Scientist: The site on the carrier domain of AoiG, a non-reducing polyketide synthase from Aspergillus oryzae, mixes exposed hydrophobic side chains with charges of both signs. How does a 77-residue minibinder cover one while accommodating the other?

The target sequence is: DGVGTTVGLVLSILAEEIGVNVRDLSNADGLSELGLDSLLSITALGRVRDETDLDLPSDFFLEHSSVAAITAALHAIF

The starting binder is: MNAQELIDELQRAIEAGDAAAFIHYFRQLAELIYRGPGGDKELYRRLRHRLRDYKDAPESEKQAIRVEALAMIRASQ

Predicted structure:
Amino acid sequence: DGVGTTVGLVLSILAEEIGVNVRDLSNADGLSELGLDSLLSITALGRVRDETDLDLPSDFFLEHSSVAAITAALHAIF
Amino acid sequence: MNAQELIDELQRAIEAGDAAAFIHYFRQLAELIYRGPGGDKELYRRLRHRLRDYKDAPESEKQAIRVEALAMIRASQ
């Protein structure tokens, strides 16, 4: 399950950078309520690029700011 | 914008107390650091680690962190 594994890894990285559990990401209506800002979305993206080989655009987590939106965007790439 | 122009804008944003402008220009400079010619992924990692502290810092400390991040970038130039 290539896309599912990738989604899981992206969400794990994001949770770690924000400082929450992955469960907390899934339960939130939007990542900004958990403290994601444009600075963290930039640094989290850098880590995603390094660990997953995905060359996501630099505004990816600003444009897709919920677990559902991120998941849908990643599925659309695959 | 080139890296020096972005550094100048970051300095102006710090002096103006304009957090939104700082983040706007920082995103562009971070991309150059990560993907630009002679990319410096070690610097990018150091900046990322410092900025995790920024998220949780009180507002009274956020400005000092912005100044430190810019100083790290300048020292690498």
């Amino acid at each position: 399950d290539g896309v599912g594994t990738t989604v899981g890894l992206v969400l794990s990285i994001l949770a770690e950078e924000i400082g929450v559990n992955v469960r907390d990401l899934s339960n939130a209506d939007g990542l900004s309520e958990l403290g994601l800002d444009s600075l963290l979305s930039i640094t989290a993206l850098g880590r995603v690029r390094d660990e997953t080989d995905l060359d996501l655009p630099s505004d990816f987590f600003l444009e897709h700011s919920s677990v559902a939106a991120i998941t849908a965007a990643l599925h659309a790439i695959f | 914008m080139n890296a020096q122009e972005l550094i100048d804008e970051l300095q102006r944003a710090i002096e103006a107390g304009d957090a939104a402008a700082f983040i706007h220009y920082f995103r562009q400079l971070a991309e150059l650091i990560y993907r630009g010619p002679g990319g410096d992924k070690e610097l990018y990692r150091r900046l990322r680690h410092r900025l995790r502290d920024y998220k949780d810092a009180p507002e009274s400390e956020k400005q000092a962190i912005r100044v430190e991040a810019l100083a790290m970038i300048r020292a690498s130039q």

Colleague: It uses helices 2 and 3. Binder Ile23, Phe26, Leu51 and Tyr54 gather around target Leu39, while binder Glu31, Arg35 and Arg52 form salt bridges with target Arg49, Asp55 and Glu17, respectively. These structures, and every verdict on binding, are computed rather than measured.

Scientist: The starting binder is the current lead. Its Arg27 rests against target Ile42 and Leu62, and its Arg48 against target Thr43 and Arg47. Is the interaction likely to be reinforced by R27V with R48E?

Colleague: No, it is predicted to be undermined. No reliable bound structure emerges, and the trial cannot separate the two swaps.

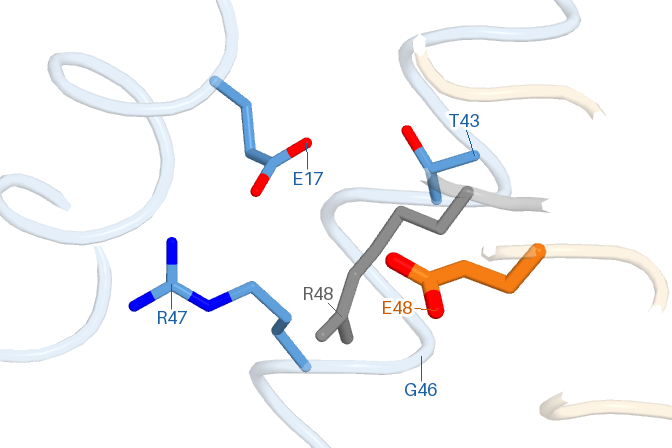
R48E near target Glu17, Thr43, Gly46 and Arg47, with the old side chain gray, the new one orange and target residues blue. Each close-up shows one of several predicted models, with close polar atoms joined by dashes; the text goes by what most predictions agree on, which may be fewer bonds.

Scientist: Binder Lys55, on helix 3, lies against target Ile18 and Leu40. Rate K55E as positive, negative or null for affinity.

Colleague: Negative, the prediction says. The glutamate's placement is uncertain, but it may be repelled by nearby target Glu17, and it offers the hydrophobic neighbours less hydrocarbon than lysine.

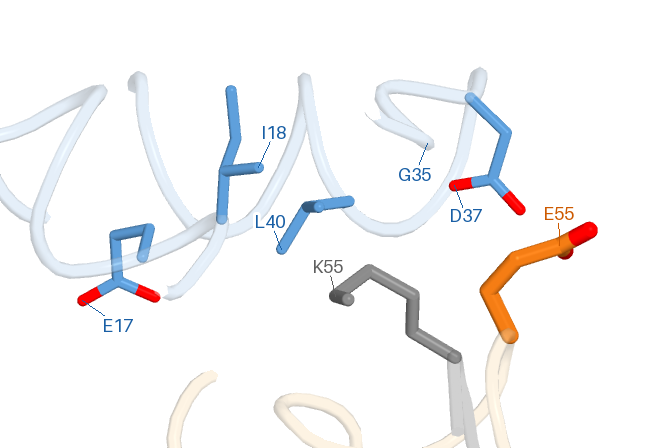
K55E beside target Glu17, Ile18, Asp37 and Leu40.

Scientist: If that lysine took a neutral swap, K55N, would you call the result a stronger or weaker binder?

Colleague: Weaker, as modelled, with no dependable view of its contacts. Repulsion cannot explain both results, so lysine's reach or positive charge probably matters.

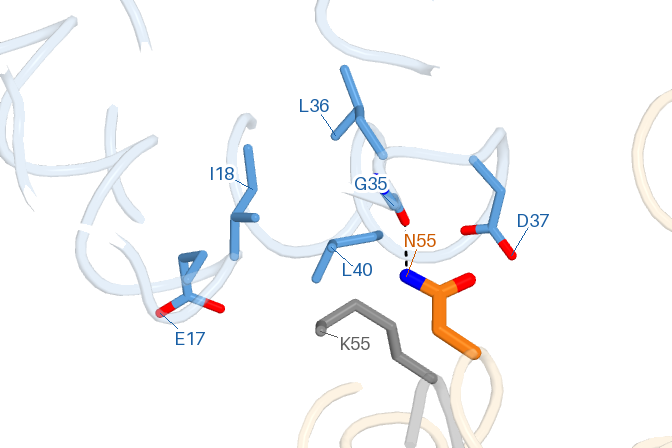
K55N beside target Glu17, Ile18, Asp37 and Leu40.

Scientist: Binder Arg35 pairs with target Asp55 but sits near the like charge of target Arg49. Does R35Y cost us anything when combined with R48Q, beside target Thr43 and Arg47?

Colleague: Yes, predicted binding is lost, and the geometry is unresolved. Removing the salt bridge is a plausible cause, though either swap could contribute.

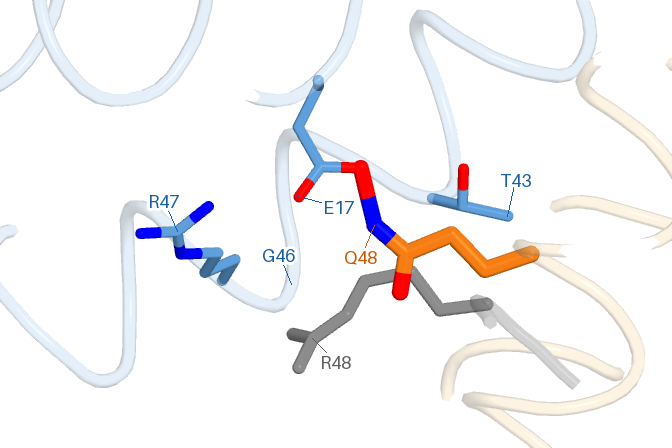
R48Q near target Glu17, Thr43, Gly46 and Arg47.

Scientist: Binder His24, on helix 2, has no consistent contact with the target. Does the H24F variant still hold on as well as before?

Colleague: Yes, about as well by prediction. The complex is too uncertain to show whether phenylalanine finds a partner, and the swap is not kept.

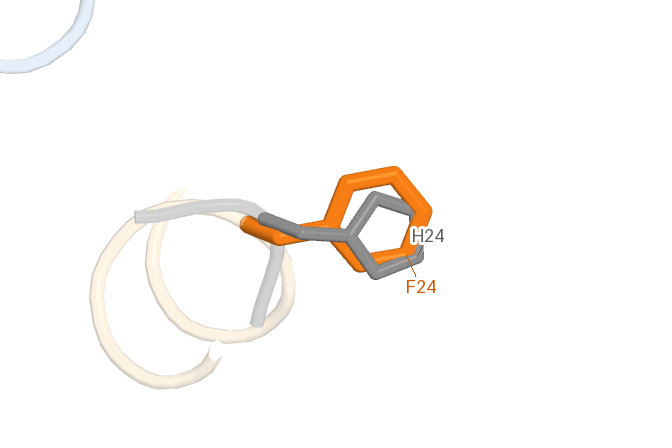
H24F, with no target residue close enough to draw.

Scientist: Binder Lys41, on helix 3, also lacks a steady partner. Could you help me understand how K41E affects recognition?

Colleague: Predicted recognition suffers. Contacts do not explain it, and the variant cannot be placed reliably. Longer-range repulsion from target Asp50 or Asp55 is one possibility.

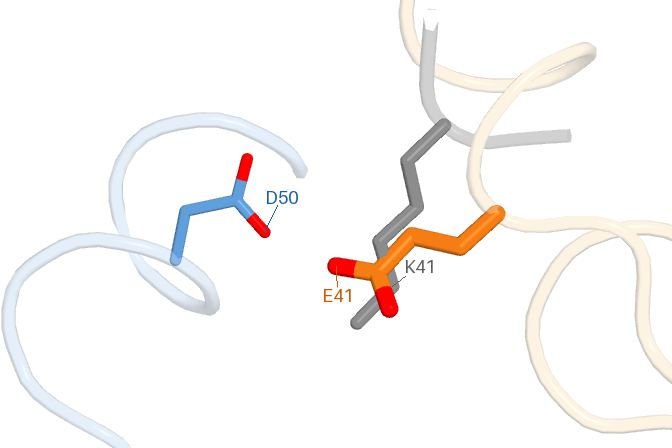
K41E near target Asp50.

Scientist: Back to binder Arg48, lying against target Thr43 and Arg47. Is the interaction likely to be reinforced by R48N alone?

Colleague: Yes, greatly reinforced in the prediction, and this becomes the current lead. Asn48 only grazes target Ile42, Thr43 and Gly46. Binder Tyr44 now reaches target Arg49 and binder Arg52 reaches target Arg47, although binder Leu51 leaves target Leu39. Removing a bulky cation beside a target arginine may let the helix settle. Glutamate and glutamine removed it too, but they are longer and came with other swaps.

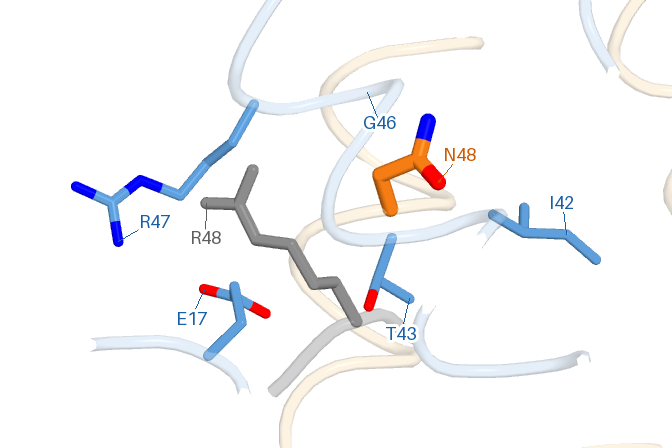
R48N among target Ile42, Thr43, Gly46 and Arg47.

Scientist: In this lead, binder Phe26 touches target Ile42, while binder Glu31 bridges to target Arg49 and touches target Ser58. How would you rate F26M with E31Q for affinity?

Colleague: Strongly negative, as computed, with no trustworthy bound arrangement. Neutral glutamine cannot keep the salt bridge, but losing the aromatic ring may also matter.

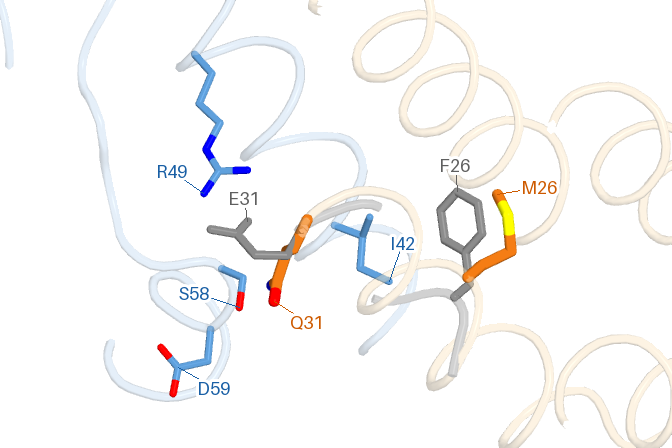
E31Q and F26M laid onto the earlier pose, with target Ile42, Arg49, Ser58 and Asp59.

Scientist: Binder Tyr34, on helix 2, leans on target Arg49. Would Y34E make a stronger or weaker binder?

Colleague: Much weaker, by prediction. Glutamate could in principle pair with arginine, but no credible structure supports that here. The ring's broad surface probably supplies packing that a carboxylate cannot.

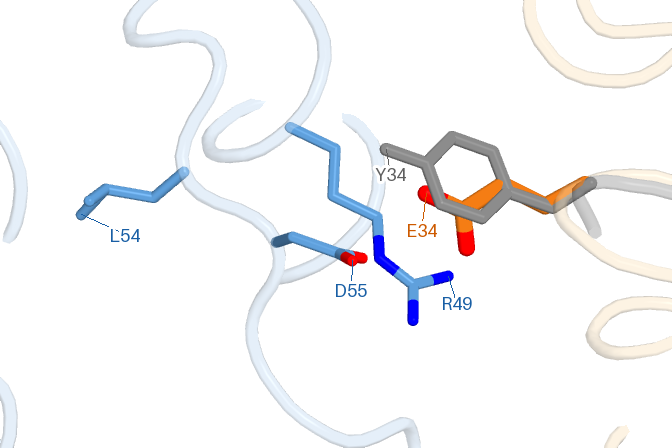
Y34E laid onto the earlier pose, with target Arg49, Leu54 and Asp55.

Scientist: Binder Arg27 now hydrogen-bonds to the target's Ser41 and Ser38 backbone, besides touching its Ile42 and Leu62. Does R27G cost us anything?

Colleague: No, it gains a great deal of predicted binding and joins R48N in the current lead. Gly27 merely brushes target Ile42, and binder Phe26 loses that contact. However, binder Tyr34 meets target Asp55, binder Arg35 hydrogen-bonds to the backbone of target Leu56, and binder Asn48 settles against target Gly46. The arginine's bulk may have prevented a better fit elsewhere. The earlier valine is no clean comparison, since it came with R48E.

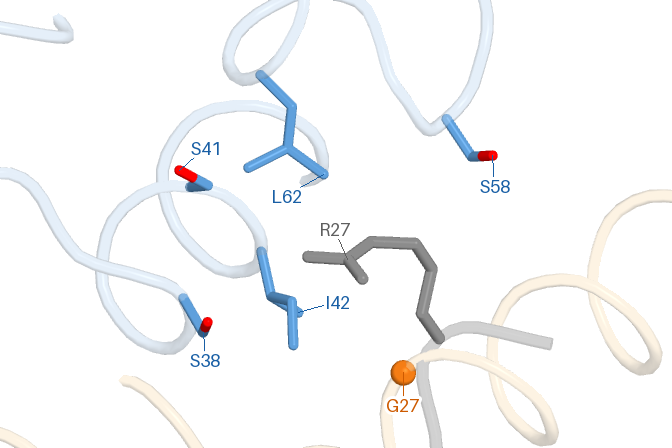
R27G facing target Ser38, Ser41, Ile42, Ser58 and Leu62.

Scientist: Binder Arg35 remains near target Arg49, while bridging to target Asp55 and bonding to the backbone there and at target Leu56. Does the R35G variant hold on as well?

Colleague: No, it is expected to hold on far less well. Gly35 makes no lasting contact, suggesting that the arginine's bonds outweigh any repulsion.

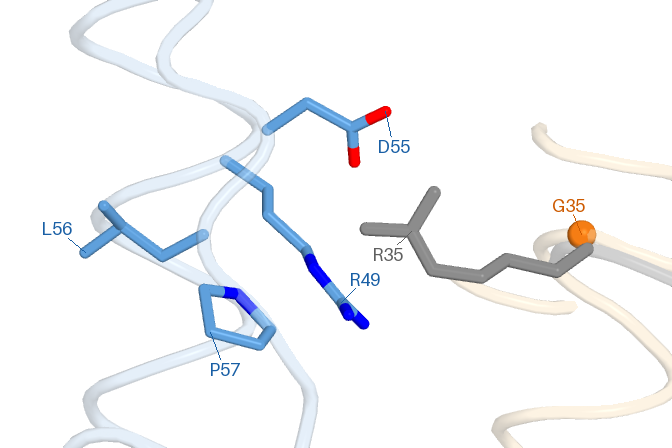
R35G near target Arg49, Asp55, Leu56 and Pro57.

Scientist: Binder Tyr44 covers target Gly46 and Arg49 and hydrogen-bonds to that arginine, which also pairs with binder Glu31. What do E31Y and Y44Q together do to recognition?

Colleague: Modelled recognition suffers badly, and the new contacts cannot be read. The missing salt bridge is again a suspect, though this trial does not isolate it.

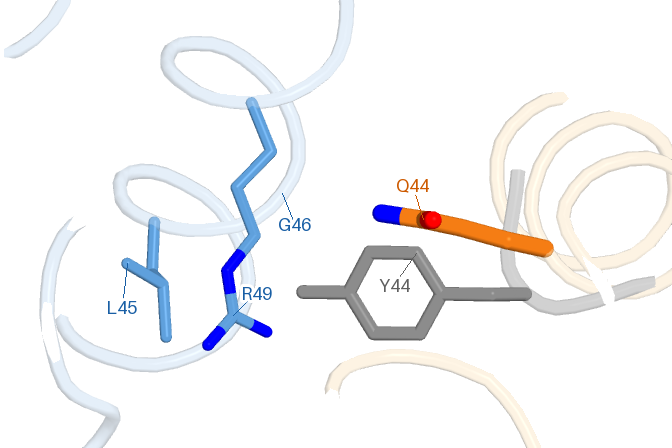
Y44Q laid onto the earlier pose, with target Leu45, Gly46 and Arg49.

Scientist: Binder Arg45 lies against target Asp50. Is the interaction likely to be reinforced by R45M with E31R, which reverses the charge facing target Arg49?

Colleague: No, it is predicted to be severely undermined, with no settled pose. Plausibly, one swap sets arginine against arginine while the other removes a cation beside an acid.

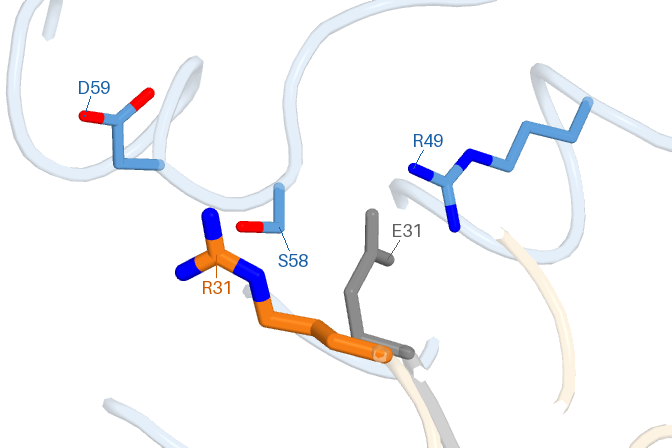
E31R laid onto the earlier pose, with target Arg49, Ser58 and Asp59.

Scientist: Rate Y44G alone for affinity. It removes the binder's ring from target Gly46 and Arg49.

Colleague: Most likely null, as computed, so the current lead keeps tyrosine. Gly44 has no steady partner, and the binder's Ile23, Asn48 and Arg52 lose contact with target Ser38, Gly46 and Glu17, respectively. In exchange, binder Glu31 hydrogen-bonds to target Ser58 and binder Lys41 bridges to target Asp55. The interface seems to compensate by shifting.

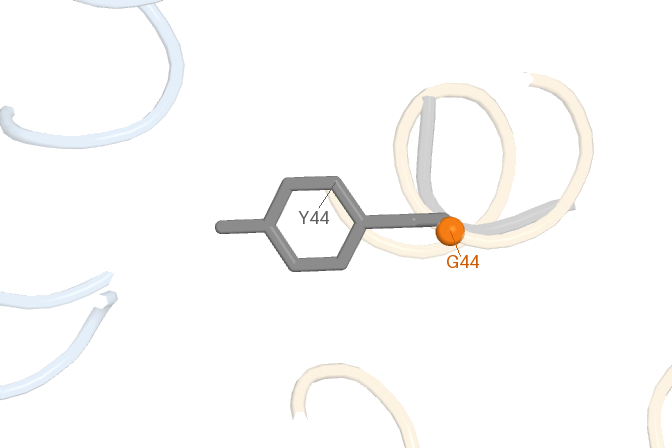
Y44G, with the old binder laid onto the new pose and no target residue close enough to draw.

Scientist: If binder Arg45, against target Asp50, took the single swap R45E, would you call the result stronger or weaker?

Colleague: Far weaker, according to the prediction. The bound geometry is unclear, but setting one carboxylate against another is a likely reason.

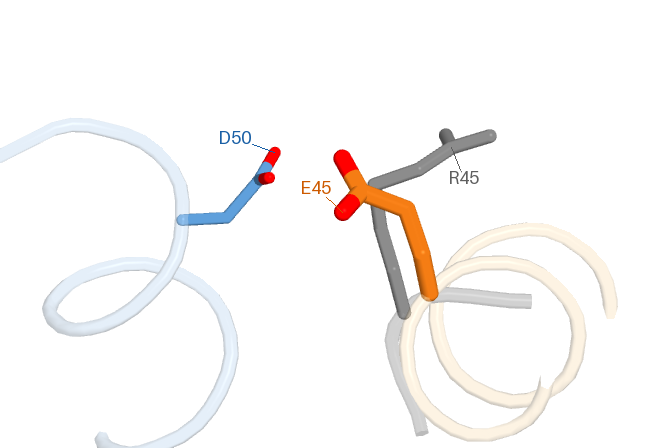
R45E laid onto the earlier pose, with target Asp50.

Scientist: Binder Asn48 touches target Gly46 and hydrogen-bonds to the backbone of target Ile42, while binder Lys55 rests on target Leu39 and Leu40. Does N48Y with K55R cost us anything?

Colleague: Yes, computed binding drops despite new contacts. Tyr48 meets target Gly46, Arg47 and Asp50, hydrogen-bonding to the last. Arg55 keeps both leucines, bridges to target Glu17 and hydrogen-bonds to target Thr43. Binder Arg45 also gains a bridge to target Asp50, while binder Arg52 stops packing against target Arg47. The contacts do not readily explain the drop, though renewed bulk at binder position 48 may contribute.

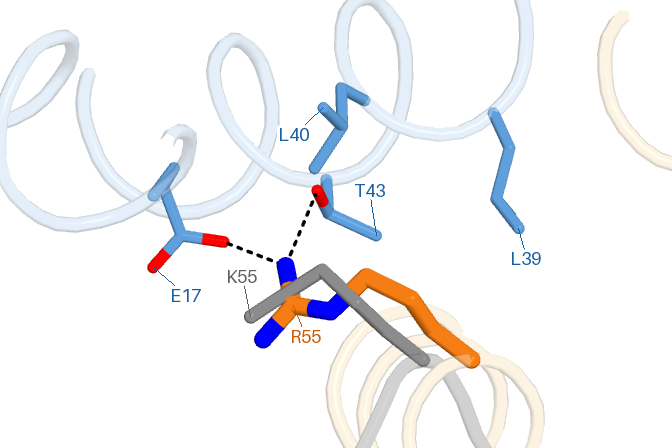
K55R among target Glu17, Leu39, Leu40 and Thr43.

Scientist: Binder Arg52 bridges to target Glu17 and touches target Thr43 and the like-charged Arg47. With R52I, plus Y44R over target Gly46 and Arg49, does the binder hold on as well?

Colleague: No, its predicted hold is far poorer, and no clear pose emerges. The pair removes a salt bridge and may put a cation beside target Arg49, and either could hurt.

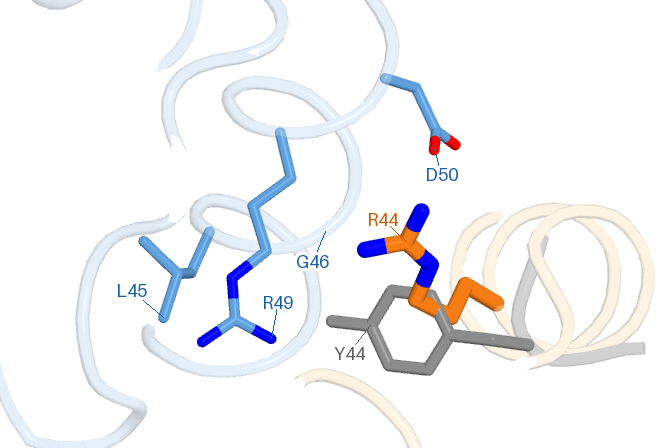
Y44R near target Leu45, Gly46, Arg49 and Asp50.

Scientist: Binder Val67 and Ala69, on helix 4, make no regular contact with the target. How do V67R and A69L affect recognition?

Colleague: Predicted recognition improves, and both enter the current lead. Neither new residue engages the target steadily, so contacts do not explain the gain. An effect on the binder's own helix stability or packing is possible, and neither swap can be credited alone.

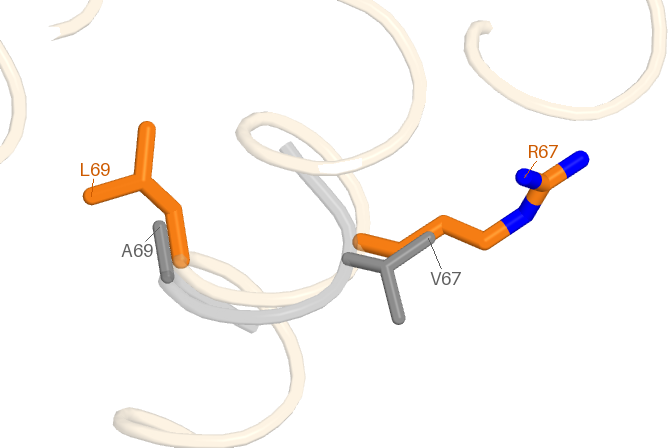
V67R and A69L, with no target residue close enough to draw.

Scientist: Which design comes out best overall?

Colleague: The one carrying R27G, R48N, V67R and A69L, which is predicted to bind far better than the start and has a confidently modelled interface.

Its sequence is: MNAQELIDELQRAIEAGDAAAFIHYFGQLAELIYRGPGGDKELYRRLNHRLRDYKDAPESEKQAIRRELLAMIRASQ

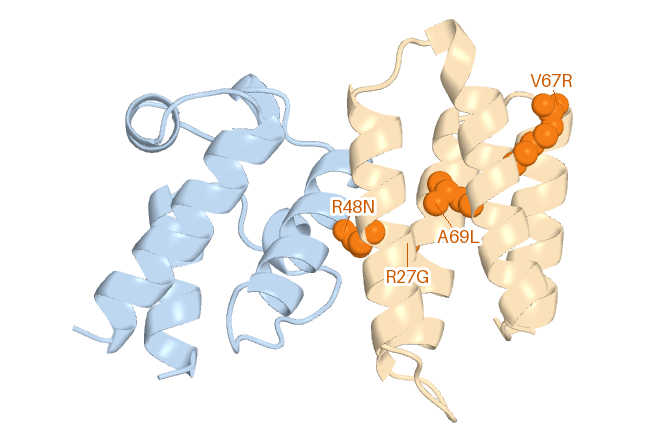
The whole final complex, with the target pale blue, the binder pale orange and side chains that differ from the start as orange spheres.

Scientist: So what does this target want from a binder?

Colleague: The predictions favor hydrocarbon around target Leu39, supplied by binder Ile23, Leu51, Tyr54 and the long chain of Lys55, though only the lysine was varied. They also favor matched charges, with binder Glu31, Arg35, Arg45 and Arg52 facing target Arg49, Asp55, Asp50 and Glu17, respectively. Single swaps support binder Arg35 and Arg45, whereas the case for the other two rests on paired swaps. An aromatic ring suits binder position 34, while the one at 44 appears dispensable.

The largest predicted gains come from small side chains, glycine at binder position 27 and asparagine at 48, facing the target helix around Ile42 and Gly46. The predictions argue against bulky arginines at those two positions, acids at binder positions 34, 41, 45 and 55, and shortening binder Arg35 or Lys55.